# Minibinder mutations against a YdhG-like domain-containing protein

The target is a YdhG-like domain-containing protein from Actinomycetes.

Target sequence: MTTDWRAARADEVRTLILQADPDITEEIKWRKPSNPDGVPTFSLDGLVCTLETYKDKIKVTFAQGASLPDPGQVLNASLTAGTRRAVDLKENDQLDADAFVELIRAAVAFSRK

Starting binder: RRRSRRELRRRLRRIYERLDRENPGYYGSEEVDALLATPEGRRLVRRYARENGLDPDNPDALVYLVRDAFSLEEQ

Modelled complex:
Amino acid sequence: MTTDWRAARADEVRTLILQADPDITEEIKWRKPSNPDGVPTFSLDGLVCTLETYKDKIKVTFAQGASLPDPGQVLNASLTAGTRRAVDLKENDQLDADAFVELIRAAVAFSRK
Amino acid sequence: RRRSRRELRRRLRRIYERLDRENPGYYGSEEVDALLATPEGRRLVRRYARENGLDPDNPDALVYLVRDAFSLEEQ
């Protein structure tokens, strides 16, 4: 086990994602030489979100983030254009687990439409 | 058109692999966003998208196209 805070945080986030709905499936995709471990992707009738480990943060990117209700204001980052929005978690950031699970459930509800 | 798509893919792969090596703080979607922020990268990705029958004005499609195209799982 590493003492790397990113691994521990990624495991916590992965657990919350899978907890939100038992029908969510995980697939590790996009392996490349600079990231041989790849990227956990989570789907339910299409891509829901991805979980990426960066040098200084964990990023959860919601494929349809622009369309999701987010009353907990969990989304805190945008990507270039389109519908993707993200939750960036730096080492000392707090994650509201209940609000995060509700955001995942909103994304699942969007996929089921 | 197959030749054109293979040539575009090879050009994109060289640029993407260079960016990947030179920017270890960028992964996945941020790395593709960095590629799309350059005039050459944006032009080549959009052209590659058109050659693959995808909408070059759909930024999410461009990200996934690049990520899928250069994934080791495709080998």

All structures and changes in binding described here are computed predictions, not measurements.

Mutant 1. Y26K and Y64R are made together in the starting binder, where Tyr26 grazes the target's Tyr54 and Tyr64, on helix 4, rests against its Trp30 and Leu47. The mutant ranks worse, and the start remains the current lead. The model cannot place the mutant reliably. Losing an aromatic ring beside a hydrophobic patch may be the cause, but the two mutations cannot be judged separately.

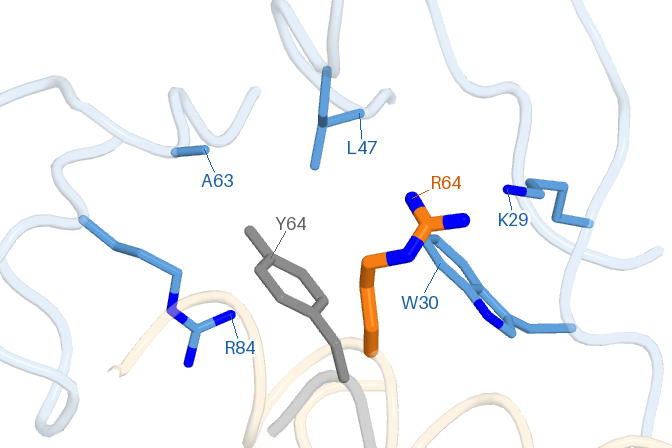
Y64R, with the old side chain in gray, the new one in orange, and target residues including Trp30, Leu47 and Arg84 in blue. These views use one predicted model apiece and draw its polar contacts as dashes; some don't hold up in repeat predictions, and the text doesn't count them.

Mutant 2. R67D reverses the charge of a helix 4 arginine that lies against the target's Trp30 and forms a salt bridge with its Glu52. Predicted affinity falls, and the mutation is dropped. No dependable pose emerges. A short carboxylate would probably cover the tryptophan poorly while repelling the glutamate.

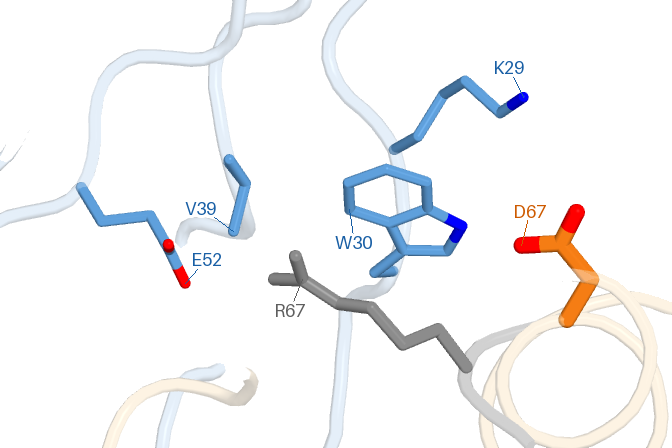
R67D laid onto the earlier design's pose, near target Trp30 and Glu52.

Mutant 3. E74A shortens a residue in the binder's C-terminal loop that has no stable contact with the target. The ranking is essentially unchanged, so Glu74 stays. Alanine finds no partner either, which suggests that this side chain matters little. Elsewhere, binder Tyr27 loses a backbone hydrogen bond to target Tyr54.

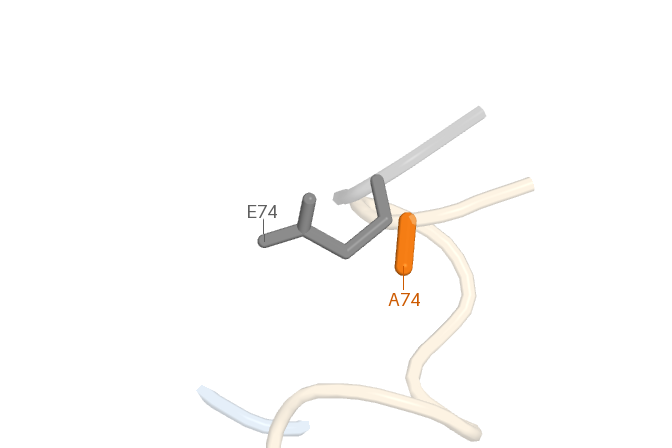
E74A, with no target residue near enough to draw.

Mutant 4. D60W replaces a helix 4 aspartate that touches target Gly82, hydrogen-bonds to the backbone and side chain of target Thr83, and pairs with target Arg84. By the model, this mutant is far less likely to bind, and it is discarded. Its position on the target is uncertain. A bulky, neutral indole presumably cannot reproduce the carboxylate's close polar fit with this loop.

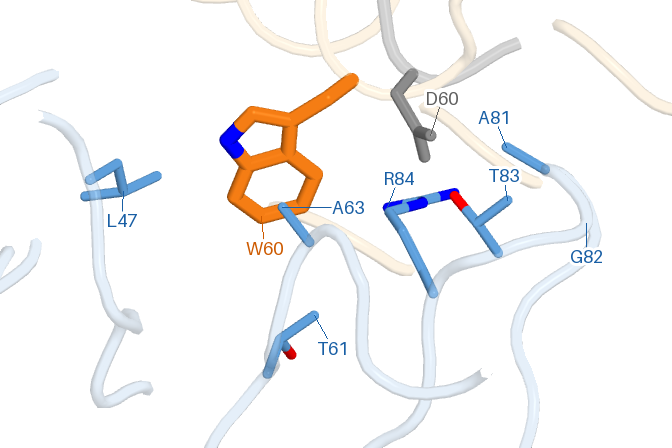
D60W beside target residues including Gly82, Thr83 and Arg84.

Mutant 5. L54V alters a binder loop residue that makes no lasting contact with the target. The result is a predicted gain, and the mutant becomes the current lead. Val54 also stays out of the interface. Binder Tyr27 moves its backbone hydrogen bond from target Tyr54 to target Lys32, and binder Asp33 loses its hydrogen bond to target Thr80. These shifts do not clearly explain the gain.

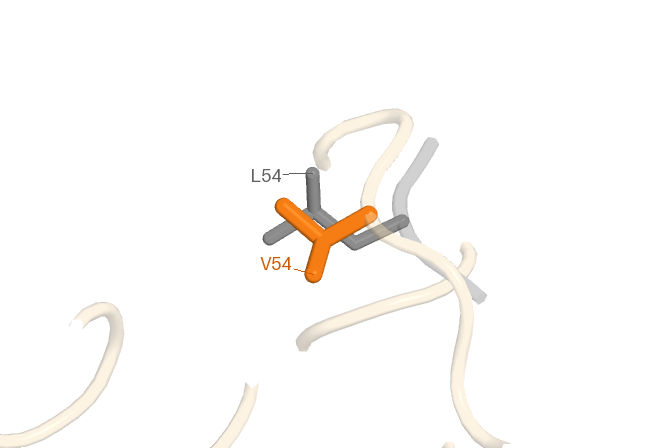
L54V, with no target residue within drawing distance.

Mutant 6. L72D changes a binder loop leucine that nestles against target Arg31, Lys32 and Pro33 and shares a main-chain hydrogen bond with that arginine. The mutant ranks worse, so leucine is retained. Asp72 keeps the hydrogen bond but no longer touches the proline, and target Lys32 loses its salt bridge to binder Asp20 and its hydrogen bond to binder Tyr27. Leucine's nonpolar surface probably suits the proline ring better.

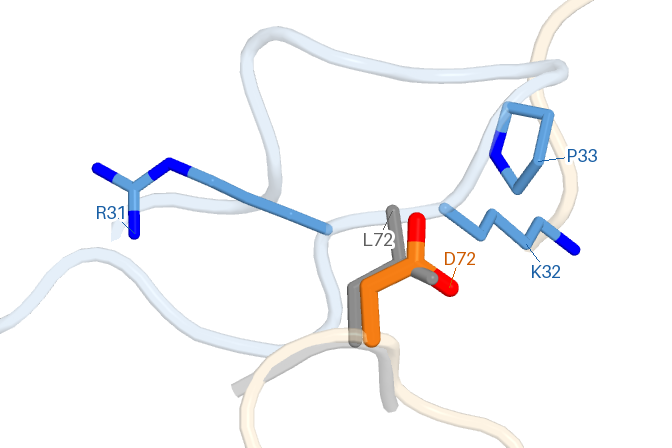
L72D against target Arg31, Lys32 and Pro33.

Mutant 7. R67M puts a neutral side chain in place of the helix 4 arginine that contacts target Trp30 and Glu52. Predicted affinity rises, and the mutation joins the current lead. Met67 gives up the salt bridge but still covers the tryptophan. Binder Tyr26 settles against target Tyr54, while binder Tyr16 and Asp20 lose polar contacts with target Lys32, and binder Tyr27 leaves target Asn35. Together with R67D, this suggests that a long, nonpolar reach matters more here than charge pairing.

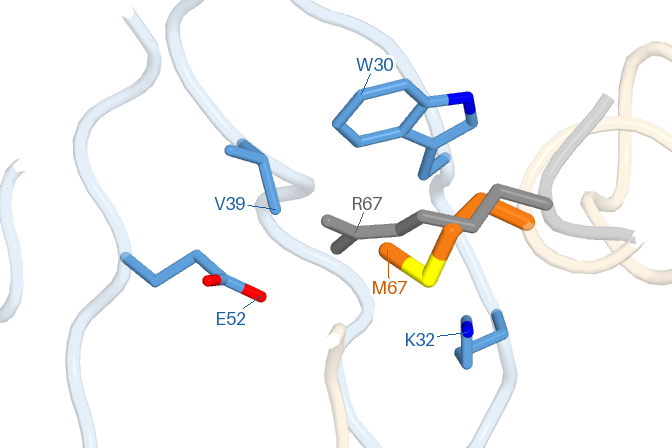
R67M with target Trp30, Lys32, Val39 and Glu52.

Mutant 8. F70W enlarges a helix 4 aromatic residue that only brushes target Arg31 and Lys32. This design ranks better and takes over as the current lead. Trp70 itself merely skims the lysine, but binder Tyr16 gains a hydrogen bond to the backbone of target Ser34, and binder Glu31 now leans on target Tyr54. The benefit may be indirect, through a small change in how the binder sits.

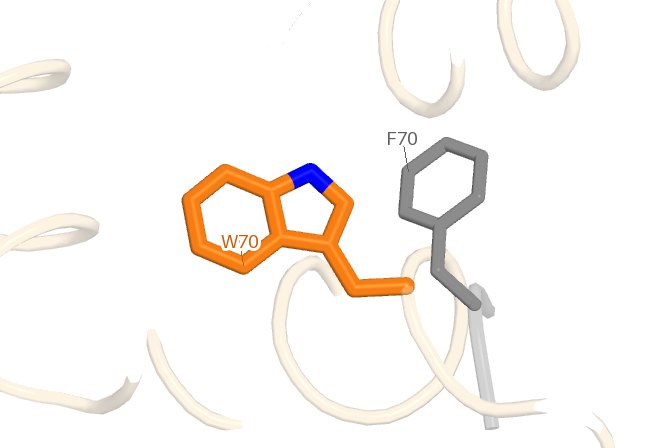
F70W, with no target residue close enough to be shown.

Mutant 9. E30W is combined with M67L. On binder helix 2, Glu30 lies against target Tyr54, makes a backbone hydrogen bond to it, and forms salt bridges with target Lys57 and Lys59; binder Met67 touches target Trp30. The predicted loss is large, and neither mutation is kept. Trp30 of the binder contacts target Lys59, Thr61, Leu79, Arg85 and Ala86, hydrogen-bonding to the threonine, while Leu67 preserves methionine's contact. Losing the salt bridges and the hold on the tyrosine is a plausible cause, though M67L may contribute.

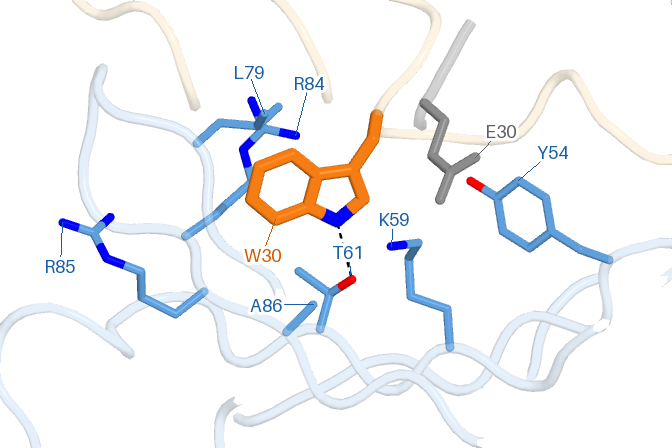
E30W among target residues including Tyr54, Lys59 and Thr61.

Mutant 10. E30P changes only that helix 2 glutamate, the partner of target Tyr54, Lys57 and Lys59. Predicted affinity falls sharply, leaving the current lead in place. Pro30 still touches the tyrosine, but the salt bridges and backbone hydrogen bond disappear, and neighbouring binder Glu31 also lets go of the tyrosine. Proline has neither a charge nor a backbone NH, and both absences probably count.

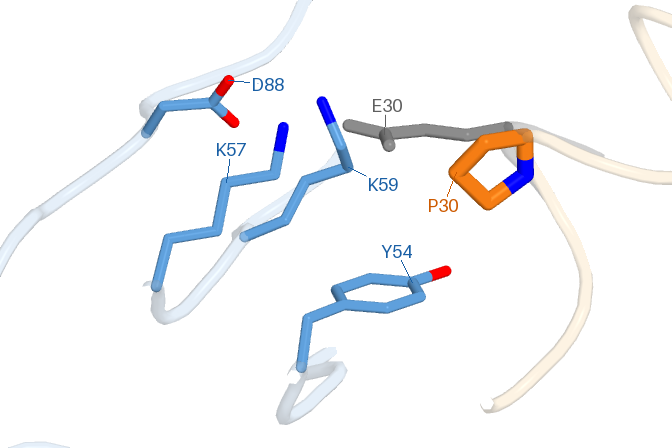
E30P with target Tyr54, Lys57, Lys59 and Asp88.

Mutant 11. D60W and Y64W both fall on helix 4, where Asp60 engages the target's Gly82 to Arg84 loop and Tyr64 contacts its Trp30, Leu47 and Arg84. The pair ranks far worse and is set aside. Binder Trp60 touches target Leu47, Thr50, Thr61, Ala63 and Arg84, and binder Trp64 touches target Lys29, Trp30, Thr41 and Leu47. This packing apparently cannot replace the aspartate's polar bonds. D60W was already very costly alone, so the effect of Y64W remains unclear.

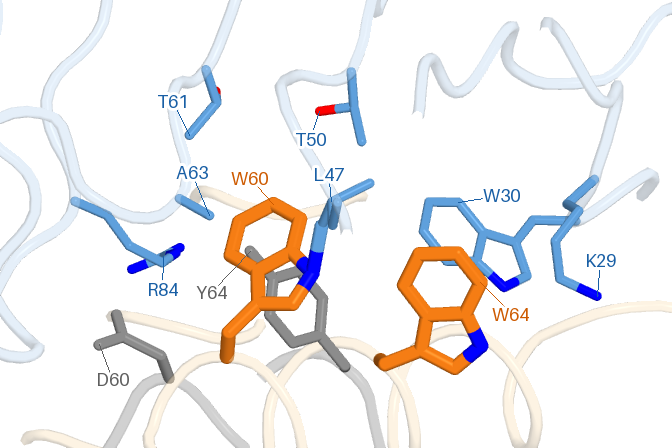
D60W and Y64W near target residues including Trp30, Leu47, Thr61 and Arg84.

Mutant 12. Y16F removes the hydroxyl from a helix 1 tyrosine that rests on target Lys32 and hydrogen-bonds to the backbone and side chain of target Ser34. The model finds this mutant less likely to bind, and tyrosine stays. Phe16 has no persistent target contact, although binder Asp20 picks up the serine and binder Trp70 the lysine. The hydroxyl seems to be what holds the ring at the interface.

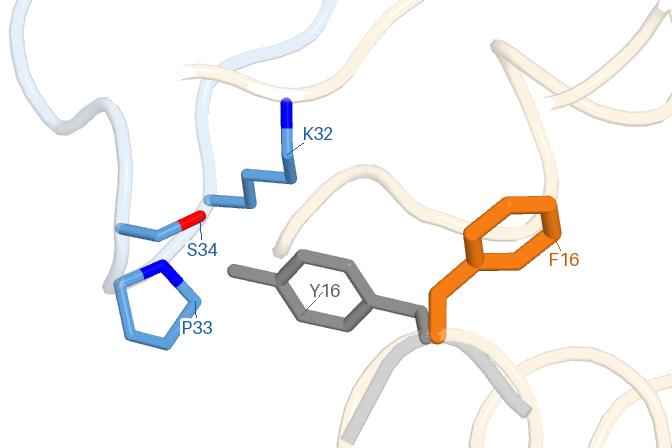
Y16F beside target Lys32, Pro33 and Ser34.

Mutant 13. D60N neutralizes the binder aspartate at target Thr83 and Arg84, and L72E adds a charge where leucine meets target Arg31, Lys32 and Pro33. A large predicted loss follows, and both are dropped. Asn60 hydrogen-bonds to target Thr83 and the backbone of target Ala63 but forms no salt bridge. Glu72 keeps its main-chain bond, yet packs only against the lysine. Lost charge pairing and reduced packing may both play a part.

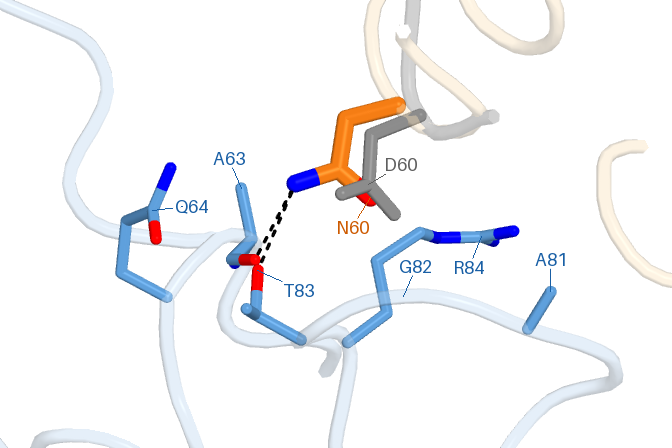
D60N with target residues including Ala63, Thr83 and Arg84.

Mutant 14. D20E lengthens a helix 1 aspartate that just reaches target Ser34, and D68T replaces a helix 4 aspartate hydrogen-bonded to target Trp30. By the model, this mutant is more likely to bind, and both mutations enter the current lead. Glu20 now rests against the serine, and Thr68 keeps the hydrogen bond. Binder Glu73 gains contact with the tryptophan, while binder Tyr16 loses its bond to the serine's backbone. Longer reach at position 20 or less charge beside the indole could explain the result, but neither is tested alone.

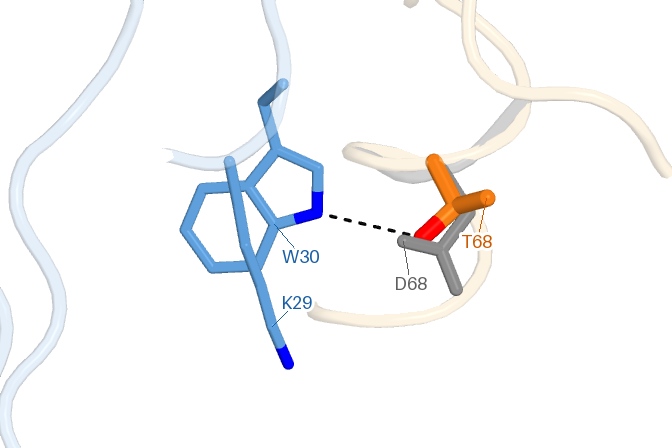
D68T next to target Lys29 and Trp30.

Mutant 15. E20T shortens the binder residue lying on target Ser34, and D60E extends the one held by target Thr83 and Arg84. Predicted affinity falls, so the current lead stands. Thr20 has no stable partner, and Glu60 trades the aspartate's contacts for target Ala63 and Gln64. Binder Tyr64 shifts from target Leu47 to target Lys29. Negative charge alone seems insufficient to hold position 60 on its loop, though either mutation could account for the loss.

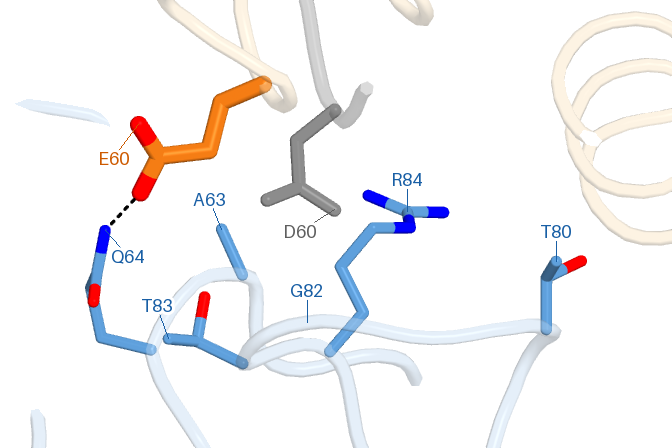
D60E among target residues including Ala63, Gln64, Thr83 and Arg84.

Mutant 16. D33Y replaces a helix 2 aspartate that touches target Thr80 and forms a salt bridge with target Arg84. The mutant ranks far worse and is not kept. Tyr33 lies against target Leu79, Ala81 and Arg84 without the salt bridge. Binder Asp60 loses its bond to the backbone of target Thr83, and binder Val63 leaves the arginine. The ring probably disturbs neighbouring contacts as well as removing a useful charge.

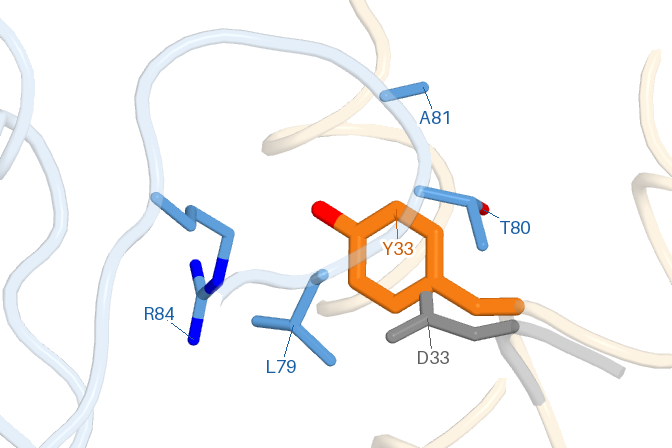
D33Y with target Leu79, Thr80, Ala81 and Arg84.

The best design overall is mutant 14, which carries D20E, L54V, R67M, D68T and F70W. It ranks far better than the start, and its interface is predicted with confidence.

Final binder: RRRSRRELRRRLRRIYERLERENPGYYGSEEVDALLATPEGRRLVRRYARENGVDPDNPDALVYLVMTAWSLEEQ

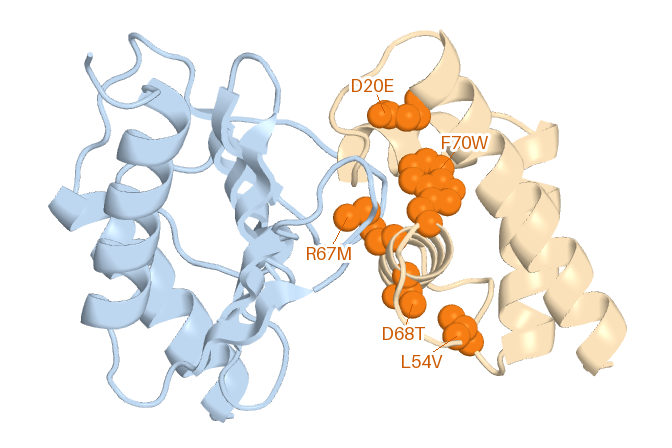
The final complex, with the target in pale blue, the binder in pale orange, and side chains that differ from the start as orange spheres.

The predictions favor acidic binder residues facing the target's basic ones: Glu30 at target Lys57 and Lys59, and Asp33 and Asp60 at target Arg84. Aspartate is the only residue tried at position 60 that both pairs with that arginine and hydrogen-bonds to target Thr83. Binder residues 28 to 30 also make backbone hydrogen bonds to target Tyr54, which argues against proline there.

Around target Trp30, the favored side chains are mostly uncharged: methionine at 67, a hydrogen-bonding threonine at 68 and tyrosine at 64, although the last two positions are never varied alone. Along the target's Arg31 to Ser34 loop, the model prefers a nonpolar leucine at 72 and a tyrosine with its hydroxyl at 16, with binder Glu20 alongside. Binder Val54 and Trp70 are also favored, despite little or no direct contact.

The changes to avoid, by these predictions, are bulky aromatics in place of the acids at 30, 33 and 60, proline at 30, and acidic side chains at 67 or 72.